Biochemist: Let's take a binder against a bacterial VapC family toxin, the toxin half of a type II toxin-antitoxin system; the sequence may be one domain of it. The binder is an 80-residue minibinder.
Target sequence: MNRFVLDCSLTMSWCFEDEKSPEGDSVLDGLIQEEREGIVPSLWRLEVVNVLNVAERRGRISTARSLLFLDFLVELPIIVDETPQDFKDILLLSKTYNLSAYDAAYLDLAARSQIPLATLDKKLKVAANDASVPLVNF
Starting binder: RFWLIYLARTGLTEREARRAWHRERLPEISAIIRAELASLTTPEARKRYRRQVRSEFRGFDDDDDDDEDDEEWFERLLRR

Here is the predicted structure of the unmutated complex.
């Protein structure tokens, strides 16, 4: 089974119709067919919930729909890596590649695990290339 | 969209998969919808909420008809 690091930006593209993309759909199809396995840092769950909370406050989505989306994510082969990340490493990555701490956490996991990264975020794509972390091909 | 997991794993038709996903999750979702609707204090807020939920859950209801108003659709959904 092909393993990859899944970030929040790509995850949330599955939730909102105006964020739908061929890249996101290809990754989703691989997960649904169980041809791929997504690996995420522990913060990913909090990020997903935070995006939903913000979207709800802005009237973009109902709580009922948010809960249905979370039920959907639970059905996918997405594994949370519970290994604590060294926050000094996260800080240095964020400074080196001009990333948020959240994006640096995904880059750190992909680099340490030696598996590709799937993201829709342009800055994180550039950082992955600069750090010689492969991006998932669609 | 969410029911695609059932399609991949069961050999069900799309309609059957949507119904199975819906049936399994509807009781919890209905409770949330009822609580949210009850918390809204103005007719305008309740009307916006019903329209939003209908749009979000259109794939749940094979019988969804654009001529049915949002309140009628909503009552039918929650009756189940």
């Amino acid at each position: 089974m092909n393993r990859f690091v899944l970030d929040c930006s790509l995850t949330m593209s599955w939730c909102f119709e105006d964020e739908k993309s061929p890249e996101g759909d290809s990754v989703l199809d691989g997960l649904i067919q169980e041809e791929r396995e997504g690996i995420v840092p522990s913060l990913w769950r909090l990020e997903v919930v935070n995006v939903l909370n913000v979207a709800e406050r802005r009237g973009r989505i109902s709580t009922a729909r948010s809960l249905l989306f979370l039920d959907f994510l639970v059905e996918l082969p997405i594994i949370v890596d519970e290994t604590p990340q060294d926050f000094k490493d996260i800080l240095l990555l964020s400074k080196t590649y001009n990333l948020s701490a959240y994006d640096a956490a995904y880059l750190d996991l992909a680099a340490r695990s030696q598996i590709p990264l799937a993201t829709l975020d342009k800055k994180l794509k550039v950082a992955a290339n600069d750090a010689s972390v492969p991006l998932v091909n669609f | 969209r969410f029911w695609l997991i059932y399609l991949a794993r069961t050999g069900l038709t799309e309609r059957e998969a949507r119904r199975a996903w819906h049936r399994e999750r509807l009781p919890e979702i209905s409770a949330i919808i009822r609580a949210e609707l009850a918390s809204l204090t103005t007719p305008e807020a309740r009307k916006r909420y019903r329209r939003q939920v209908r749009s979000e859950f259109r794939g749940f209801d094979d019988d969804d008809d654009d001529d049915e108003d949002d309140e009628e659709w909503f009552e039918r959904l929650l009756r189940r």
How does it sit?

Structural biologist: Three binder helices cover a mostly nonpolar surface. Binder Phe2, in the loop before helix 1, packs on target Arg65, Leu68, Phe69 and Phe72. Leu4 and Ile5 on helix 1 reach target Ile32, Phe72 and Leu76. On helix 2, Trp21, Ile29, Ile32 and Ile33 add nonpolar contact, while Arg25 forms salt bridges with target Asp71 and Glu75. On helix 3, Glu56 hydrogen-bonds to target Ser62, and Phe57 and Phe60 pack nearby. Structures and binding changes alike are computed here; nothing has been measured.

Biochemist: First, tyrosine 49 to leucine, on helix 3. Tyr49 has no steady target contact.

Structural biologist: The mutation is predicted to be neutral, so the working design stays as it was. Leu49 only grazes target Ser62, and small contacts by Trp21 and Glu56 disappear. Probably this position sits too far out to matter much.

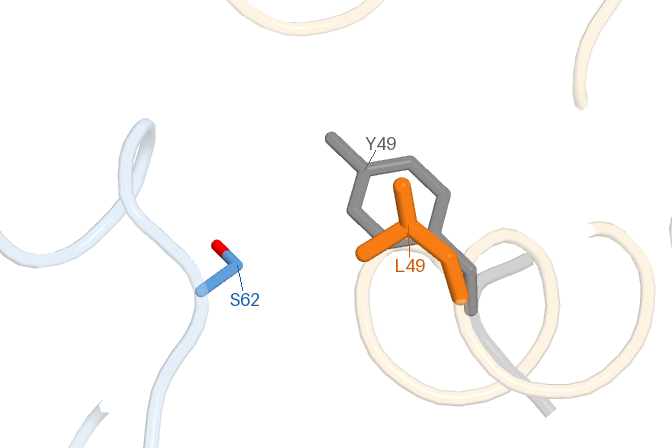
Tyrosine 49 to leucine, with the old side chain gray, the new one orange and target Ser62 blue. Dashes in these pictures mark polar contacts in a single prediction; only those that persist from model to model count as bonds in the text.

Biochemist: Next, leucine 4 to aspartate, on helix 1. Leu4 packs on target Ile32.

Structural biologist: This is predicted to impair binding, and the mutation is dropped. The model can't place the variant reliably, so its contacts can't be read. A likely reason is that a charged side chain is a poor partner for isoleucine.

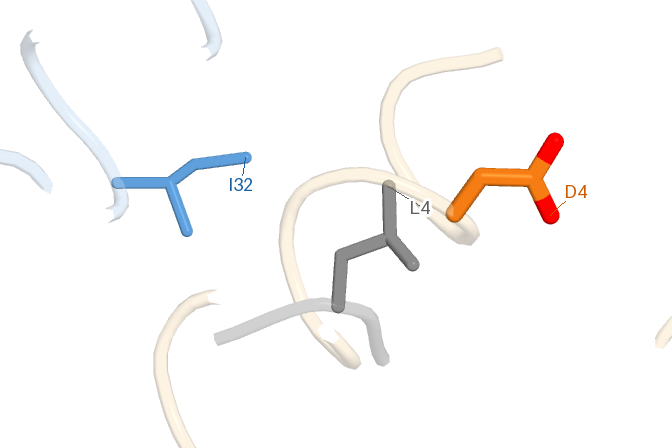
Leucine 4 to aspartate, the variant laid onto the earlier design's pose, with target Ile32.

Biochemist: What about leucine 4 to phenylalanine together with tryptophan 21 to valine? Leu4 packs on target Ile32; Trp21 covers target Leu68, Asp71, Phe72 and Glu75.

Structural biologist: Together they are predicted to be deleterious, so neither is kept. The variant's pose is uncertain. Valine is much smaller than tryptophan and probably covers less of the surface, but the pair can't be separated.

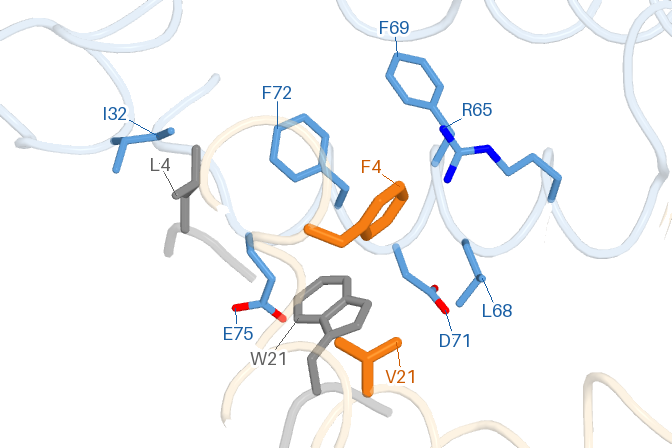
Leucine 4 to phenylalanine and tryptophan 21 to valine, with target Ile32, Arg65, Leu68, Phe69, Asp71, Phe72 and Glu75.

Biochemist: Now isoleucine 5 to proline with alanine 8 to histidine, both on helix 1. Ile5 packs on target Phe72, Glu75 and Leu76; Ala8 just brushes target Ile32 and Gln33.

Structural biologist: A large predicted gain, and both mutations join the working design. Pro5 keeps Phe72 and Leu76. His8 hydrogen-bonds to the backbone of target Ile32 and to Gln33, and packs on both. The new polar contacts may explain much of the gain, though the two mutations were never tested apart.

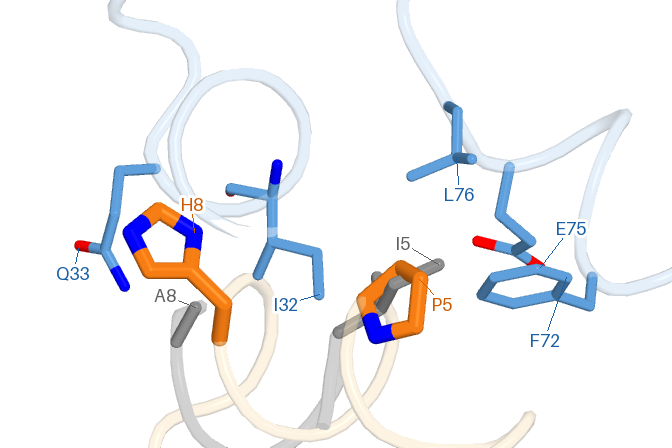
Isoleucine 5 to proline and alanine 8 to histidine, with target Ile32, Gln33, Phe72, Glu75 and Leu76.

Biochemist: On that design, glutamate 56 to aspartate. Glu56 hydrogen-bonds through its side chain to target Ser62 and its backbone, packs on Ser62 and Arg65, and has a backbone hydrogen bond to Arg65.

Structural biologist: It is predicted to be harmful, and Glu56 stays. Asp56 keeps the hydrogen bonds but no longer packs on Ser62; hydrogen bonds from His8 to Gln33 and from Gln52 to the backbone of Gly59 also vanish. The shorter side chain may simply reach less well.

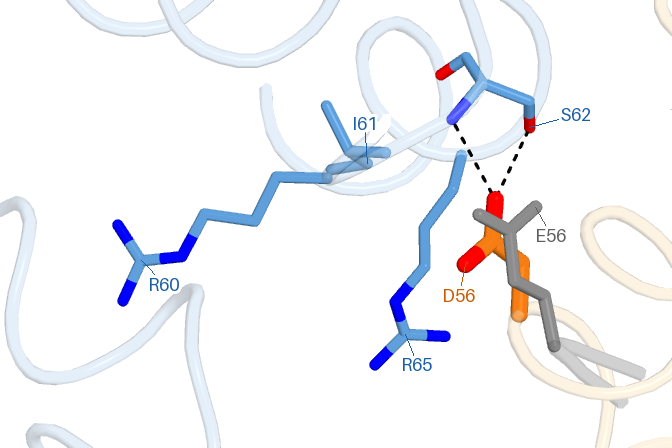
Glutamate 56 to aspartate, with target Arg60, Ile61, Ser62 and Arg65.

Biochemist: Then three on helix 2: histidine 22 to arginine, isoleucine 29 to leucine and isoleucine 33 to serine. His22 skims target Leu68, Ile29 packs on Ala64 and Leu68, and Ile33 packs on Ala64.

Structural biologist: The prediction is a large loss, and all three are set aside. No trustworthy pose emerges. Serine is small and polar, so it probably suits the nonpolar contact at Ala64 poorly, but its share of the loss is unknown.

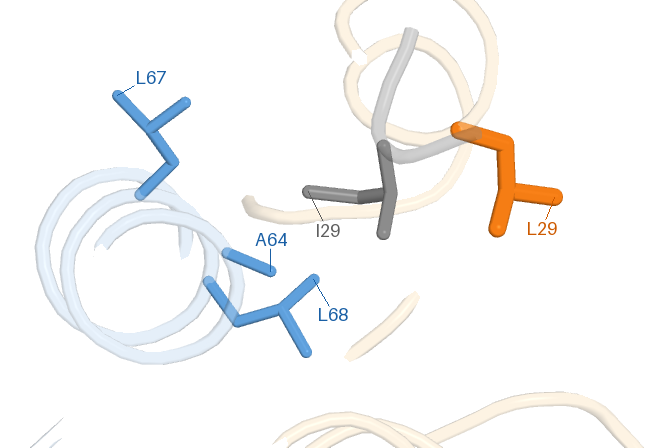
Isoleucine 29 to leucine, the variant laid onto the earlier design's pose, with target Ala64, Leu67 and Leu68.

Biochemist: Another helix 2 set: histidine 22 to phenylalanine, isoleucine 32 to valine and arginine 34 to alanine. His22 touches target Leu68 lightly, binder Ile32 packs on Thr63 and Leu67, and Arg34 has no steady contact.

Structural biologist: This variant is predicted to be beneficial and becomes the working design. Val32 keeps both contacts, Phe22 still touches Leu68 only lightly, and Ala34 touches nothing. Trp21 gains a hydrogen bond to target Glu75, while Ile29 loses Ala64. The contacts don't show which mutation helps.

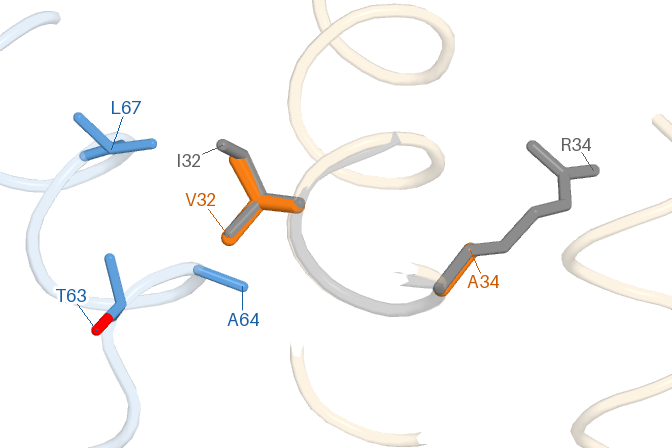
Isoleucine 32 to valine and arginine 34 to alanine, with target Thr63, Ala64 and Leu67.

Biochemist: Does glutamate 56 to aspartate look different on this new background? Glu56 makes the same contacts with Ser62 and Arg65 as before.

Structural biologist: Here it is predicted to be neutral, so Glu56 remains. Asp56 again keeps the hydrogen bonds and loses packing on Ser62, and Gln52 loses its bond to Gly59. The same negative charge probably preserves most of what matters, and any cost of the shorter side chain depends on the background.

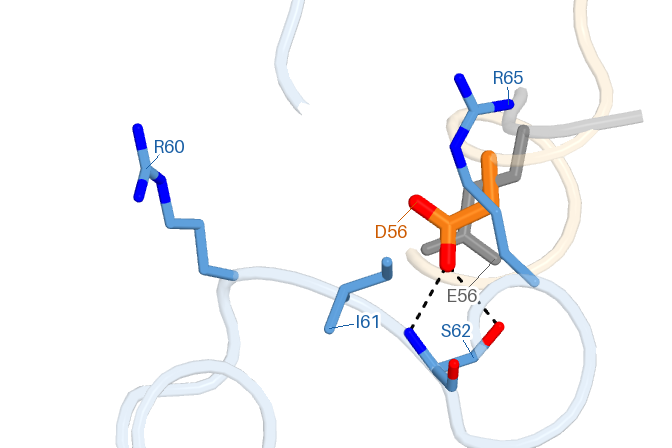
Glutamate 56 to aspartate on the newer background, with target Arg60, Ile61, Ser62 and Arg65.

Biochemist: Try leucine 4 to valine, phenylalanine 22 to aspartate and arginine 25 to glutamate. Leu4 packs on target Ile32, Phe22 grazes Leu68, and Arg25 packs on Leu68 and Asp71 with salt bridges to Asp71 and Glu75.

Structural biologist: Binding is predicted to be badly impaired, and the working design is unchanged. The pose can't be trusted. Glu25 would bring negative charge toward two acidic target residues, a plausible cause, though three mutations share the result.

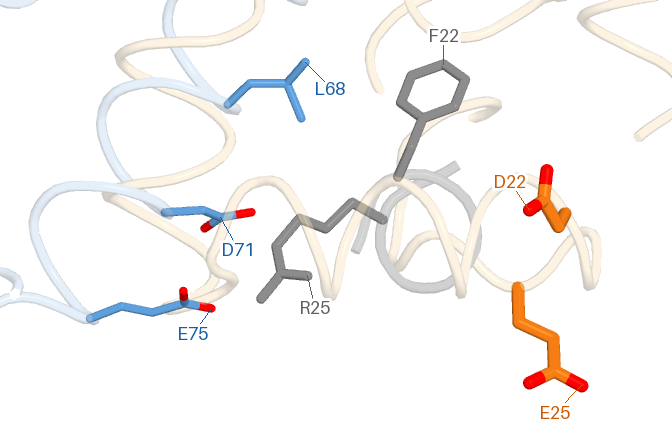
Phenylalanine 22 to aspartate and arginine 25 to glutamate, the variant laid onto the earlier design's pose, with target Leu68, Asp71 and Glu75.

Biochemist: Consider phenylalanine 2 to asparagine, glutamate 36 to arginine and glutamate 56 to methionine. Phe2 packs on target Arg65, Leu68, Phe69 and Phe72; Glu36 hydrogen-bonds to Thr63; Glu56 holds Ser62 and Arg65.

Structural biologist: Together they are predicted to be strongly deleterious, and none is carried forward. The model settles on no dependable pose. Asparagine is polar and probably a weak replacement for Phe2 on a nonpolar surface, but the others may contribute.

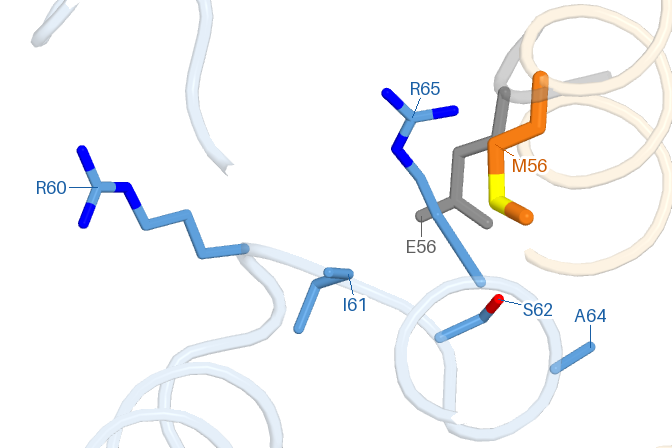
Glutamate 56 to methionine, the variant laid onto the earlier design's pose, with target Arg60, Ile61, Ser62, Ala64 and Arg65.

Biochemist: How about glutamate 28 to alanine with phenylalanine 57 to histidine? Glu28 lies near target Asp71, a like charge; Phe57 packs on Ala64 and Leu68.

Structural biologist: A large predicted loss, so both are rejected. Ala28 has no steady contact, His57 only skims Ala64, Arg65 and Leu68, and Trp21 no longer packs on Asp71. Histidine's polarity may suit this nonpolar spot badly, though the pair isn't separated.

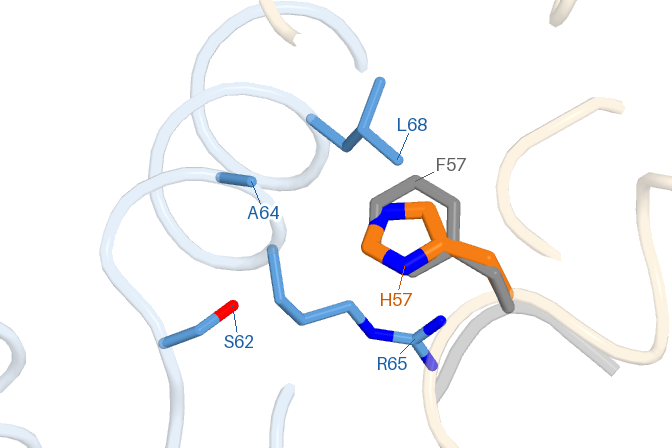
Phenylalanine 57 to histidine, with target Ser62, Ala64, Arg65 and Leu68.

Biochemist: Now phenylalanine 2 to tryptophan, proline 5 to valine and phenylalanine 60 to tyrosine. Phe2 covers target Arg65, Leu68, Phe69 and Phe72; Pro5 packs on Ile32, Phe72 and Leu76; Phe60 packs on Leu68.

Structural biologist: The combination is predicted to be very harmful and isn't adopted. Yet Trp2 keeps the old contacts, adds Cys15 and hydrogen-bonds to the backbone of Trp14. Tyr60 stays on Leu68, Val5 keeps only Phe72, and Trp21 loses its bond to Glu75. These contacts don't account for so large a loss.

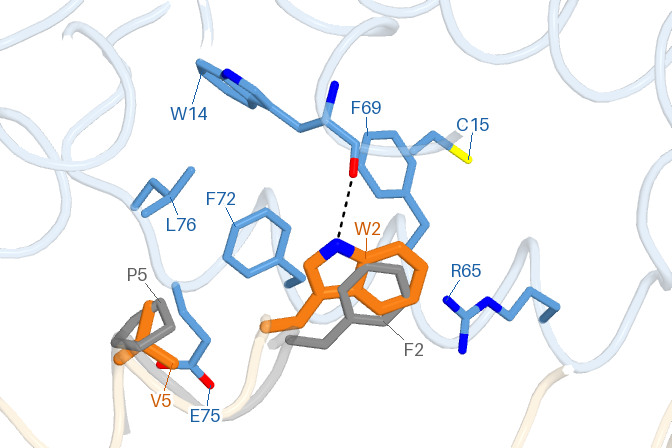
Phenylalanine 2 to tryptophan and proline 5 to valine, with target Trp14, Cys15, Arg65, Phe69, Phe72, Glu75 and Leu76.

Biochemist: Next, arginine 1 to glutamate and glutamate 36 to asparagine. Arg1 forms a salt bridge with target Asp25 and a hydrogen bond to the backbone of Trp14, with Lys20 close by; Glu36 hydrogen-bonds to Thr63.

Structural biologist: This is predicted to impair binding severely, so the working design stands. No reliable pose is available. Reversing the charge at position 1 would remove the salt bridge with Asp25, which may hurt; the role of Asn36 is unclear.

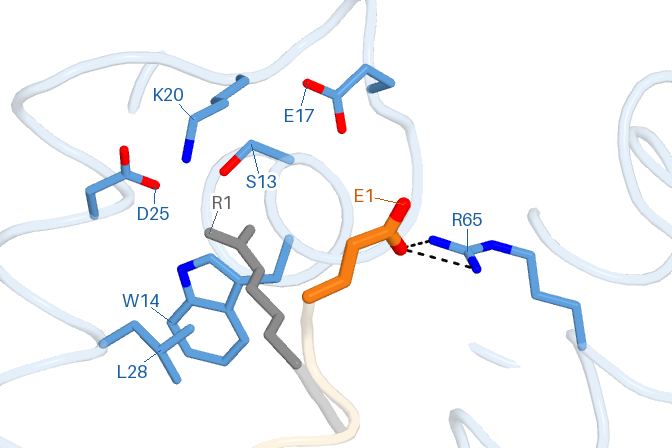
Arginine 1 to glutamate, with target Ser13, Trp14, Glu17, Lys20, Asp25, Leu28 and Arg65.

Biochemist: Then phenylalanine 2 to isoleucine, arginine 25 to histidine and phenylalanine 60 to methionine. The old residues cover the aromatic patch, pair with Asp71 and Glu75, and pack on Leu68, respectively.

Structural biologist: The predicted loss is large, and all three are discarded. Ile2 drops Phe69, His25 still packs on Leu68 and Asp71 but has no salt bridges, and Met60 keeps Leu68. The lost charge pairing is a reasonable suspect, not an isolated cause.

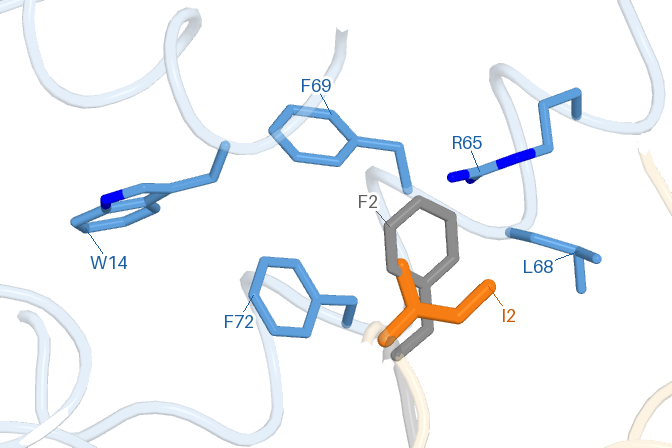
Phenylalanine 2 to isoleucine, with target Trp14, Arg65, Leu68, Phe69 and Phe72.

Biochemist: A single mutation next: isoleucine 33 to alanine. Ile33 packs on target Ala64.

Structural biologist: It is predicted to be deleterious, and Ile33 is retained. Ala33 only brushes Ala64, even though Ile29 and Val32 now pack there and Glu28 reaches Leu67. The smaller side chain probably gives up useful nonpolar contact.

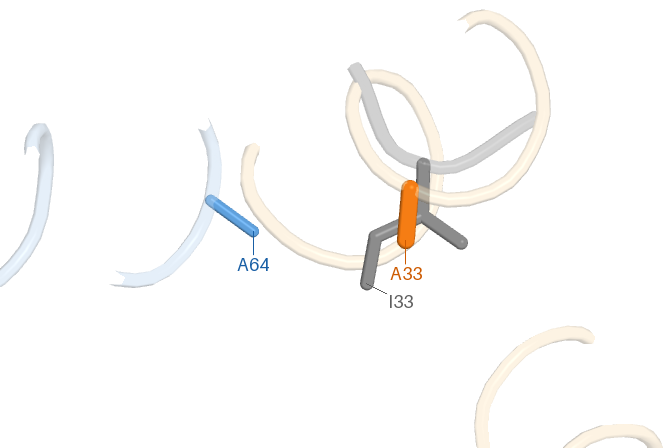
Isoleucine 33 to alanine, with target Ala64.

Biochemist: And phenylalanine 2 to methionine, valine 32 to leucine and glutamate 36 to lysine? Phe2 sits on the aromatic patch, Val32 packs on Thr63 and Leu67, and Glu36 hydrogen-bonds to Thr63.

Structural biologist: Again a large predicted loss, with nothing carried forward. The variant has no well-defined pose. Methionine is nonpolar but lacks an aromatic ring, which may matter beside Phe69 and Phe72; the other two can't be excluded.

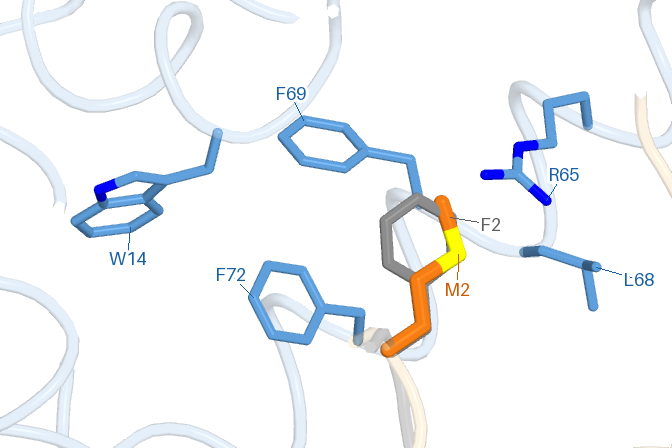
Phenylalanine 2 to methionine, with target Trp14, Arg65, Leu68, Phe69 and Phe72.

Biochemist: Phenylalanine 57 to leucine, alone. Phe57 packs on target Ala64 and Leu68.

Structural biologist: This one is predicted to be helpful, and Leu57 enters the working design. Leu57 itself only lightly touches Leu68, but Ile29 now packs on Ala64 and Glu28 on Leu67. Perhaps a smaller nonpolar side chain lets its neighbors settle closer.

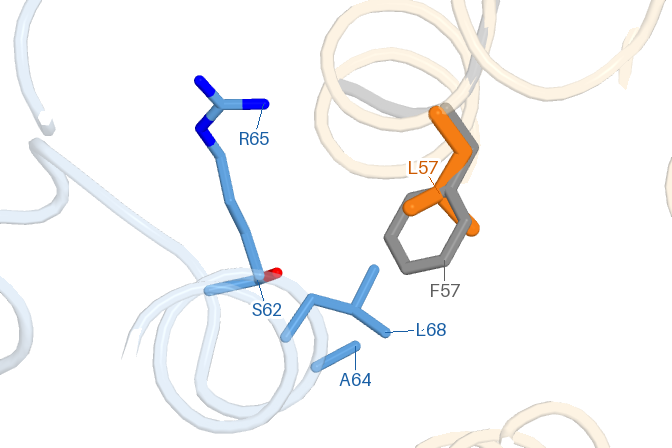
Phenylalanine 57 to leucine, with target Ser62, Ala64, Arg65 and Leu68.

Biochemist: On that design, arginine 1 to asparagine, phenylalanine 2 to aspartate and isoleucine 33 to valine. Arg1 now barely meets target Phe72, Phe2 still covers the aromatic patch, and Ile33 packs on Ala64.

Structural biologist: The trio is predicted to be severely harmful and is left out. Asn1 hydrogen-bonds to the backbone of Ser13 and packs on Trp14 and Lys20, but Asp2 has no steady contact and Val33 only grazes Ala64. Binder Trp3 moves onto Arg65, Leu68 and Phe69, while Leu4 and Pro5 lose contacts. A charged residue at position 2 probably fits the nonpolar patch poorly.

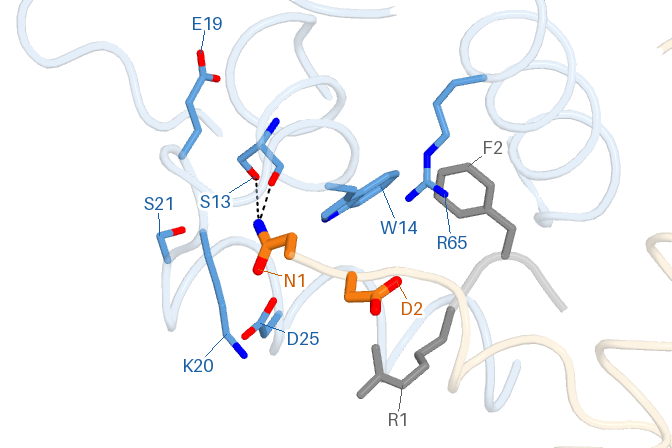
Arginine 1 to asparagine and phenylalanine 2 to aspartate, the old binder laid onto the new pose, with target Ser13, Trp14, Glu19, Lys20, Ser21, Asp25 and Arg65.

Biochemist: So which design comes out best?

Structural biologist: The one carrying Pro5, His8, Phe22, Val32, Ala34 and Leu57, with a large predicted gain over the start.
Final binder: RFWLPYLHRTGLTEREARRAWFRERLPEISAVIAAELASLTTPEARKRYRRQVRSELRGFDDDDDDDEDDEEWFERLLRR

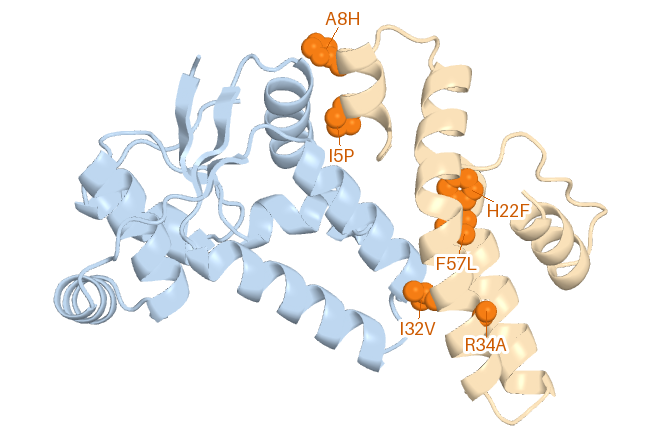
The whole final complex, target pale blue and binder pale orange, with side chains that differ from the start as orange spheres.

Biochemist: What does this target want from a binder?

Structural biologist: The predictions favor nonpolar side chains over target Ala64, Leu68, Phe69 and Phe72. Keep phenylalanine at position 2: every replacement tried there came with a large predicted loss, though always in company. Keep Ile33, since alanine alone is predicted to hurt, and keep Leu4 facing target Ile32, where aspartate alone does too. Position 57 favors leucine over phenylalanine; histidine fared badly there, but alongside another mutation.

Biochemist: And the polar positions?

Structural biologist: Arg25 suits acidic Asp71 and Glu75, so avoid negative charge there. Glu56 suits Ser62; aspartate ranges from harmful to neutral with the background. Pro5 and His8 are favored as a pair, with His8 adding polar contacts at Ile32 and Gln33. Keeping Glu36 near Thr63 is the cautious choice, because its replacements failed only in combinations. Above all, avoid putting charge into the nonpolar patch, and don't count contacts as proof: the Trp2 combination gained some and still fared badly in the predictions.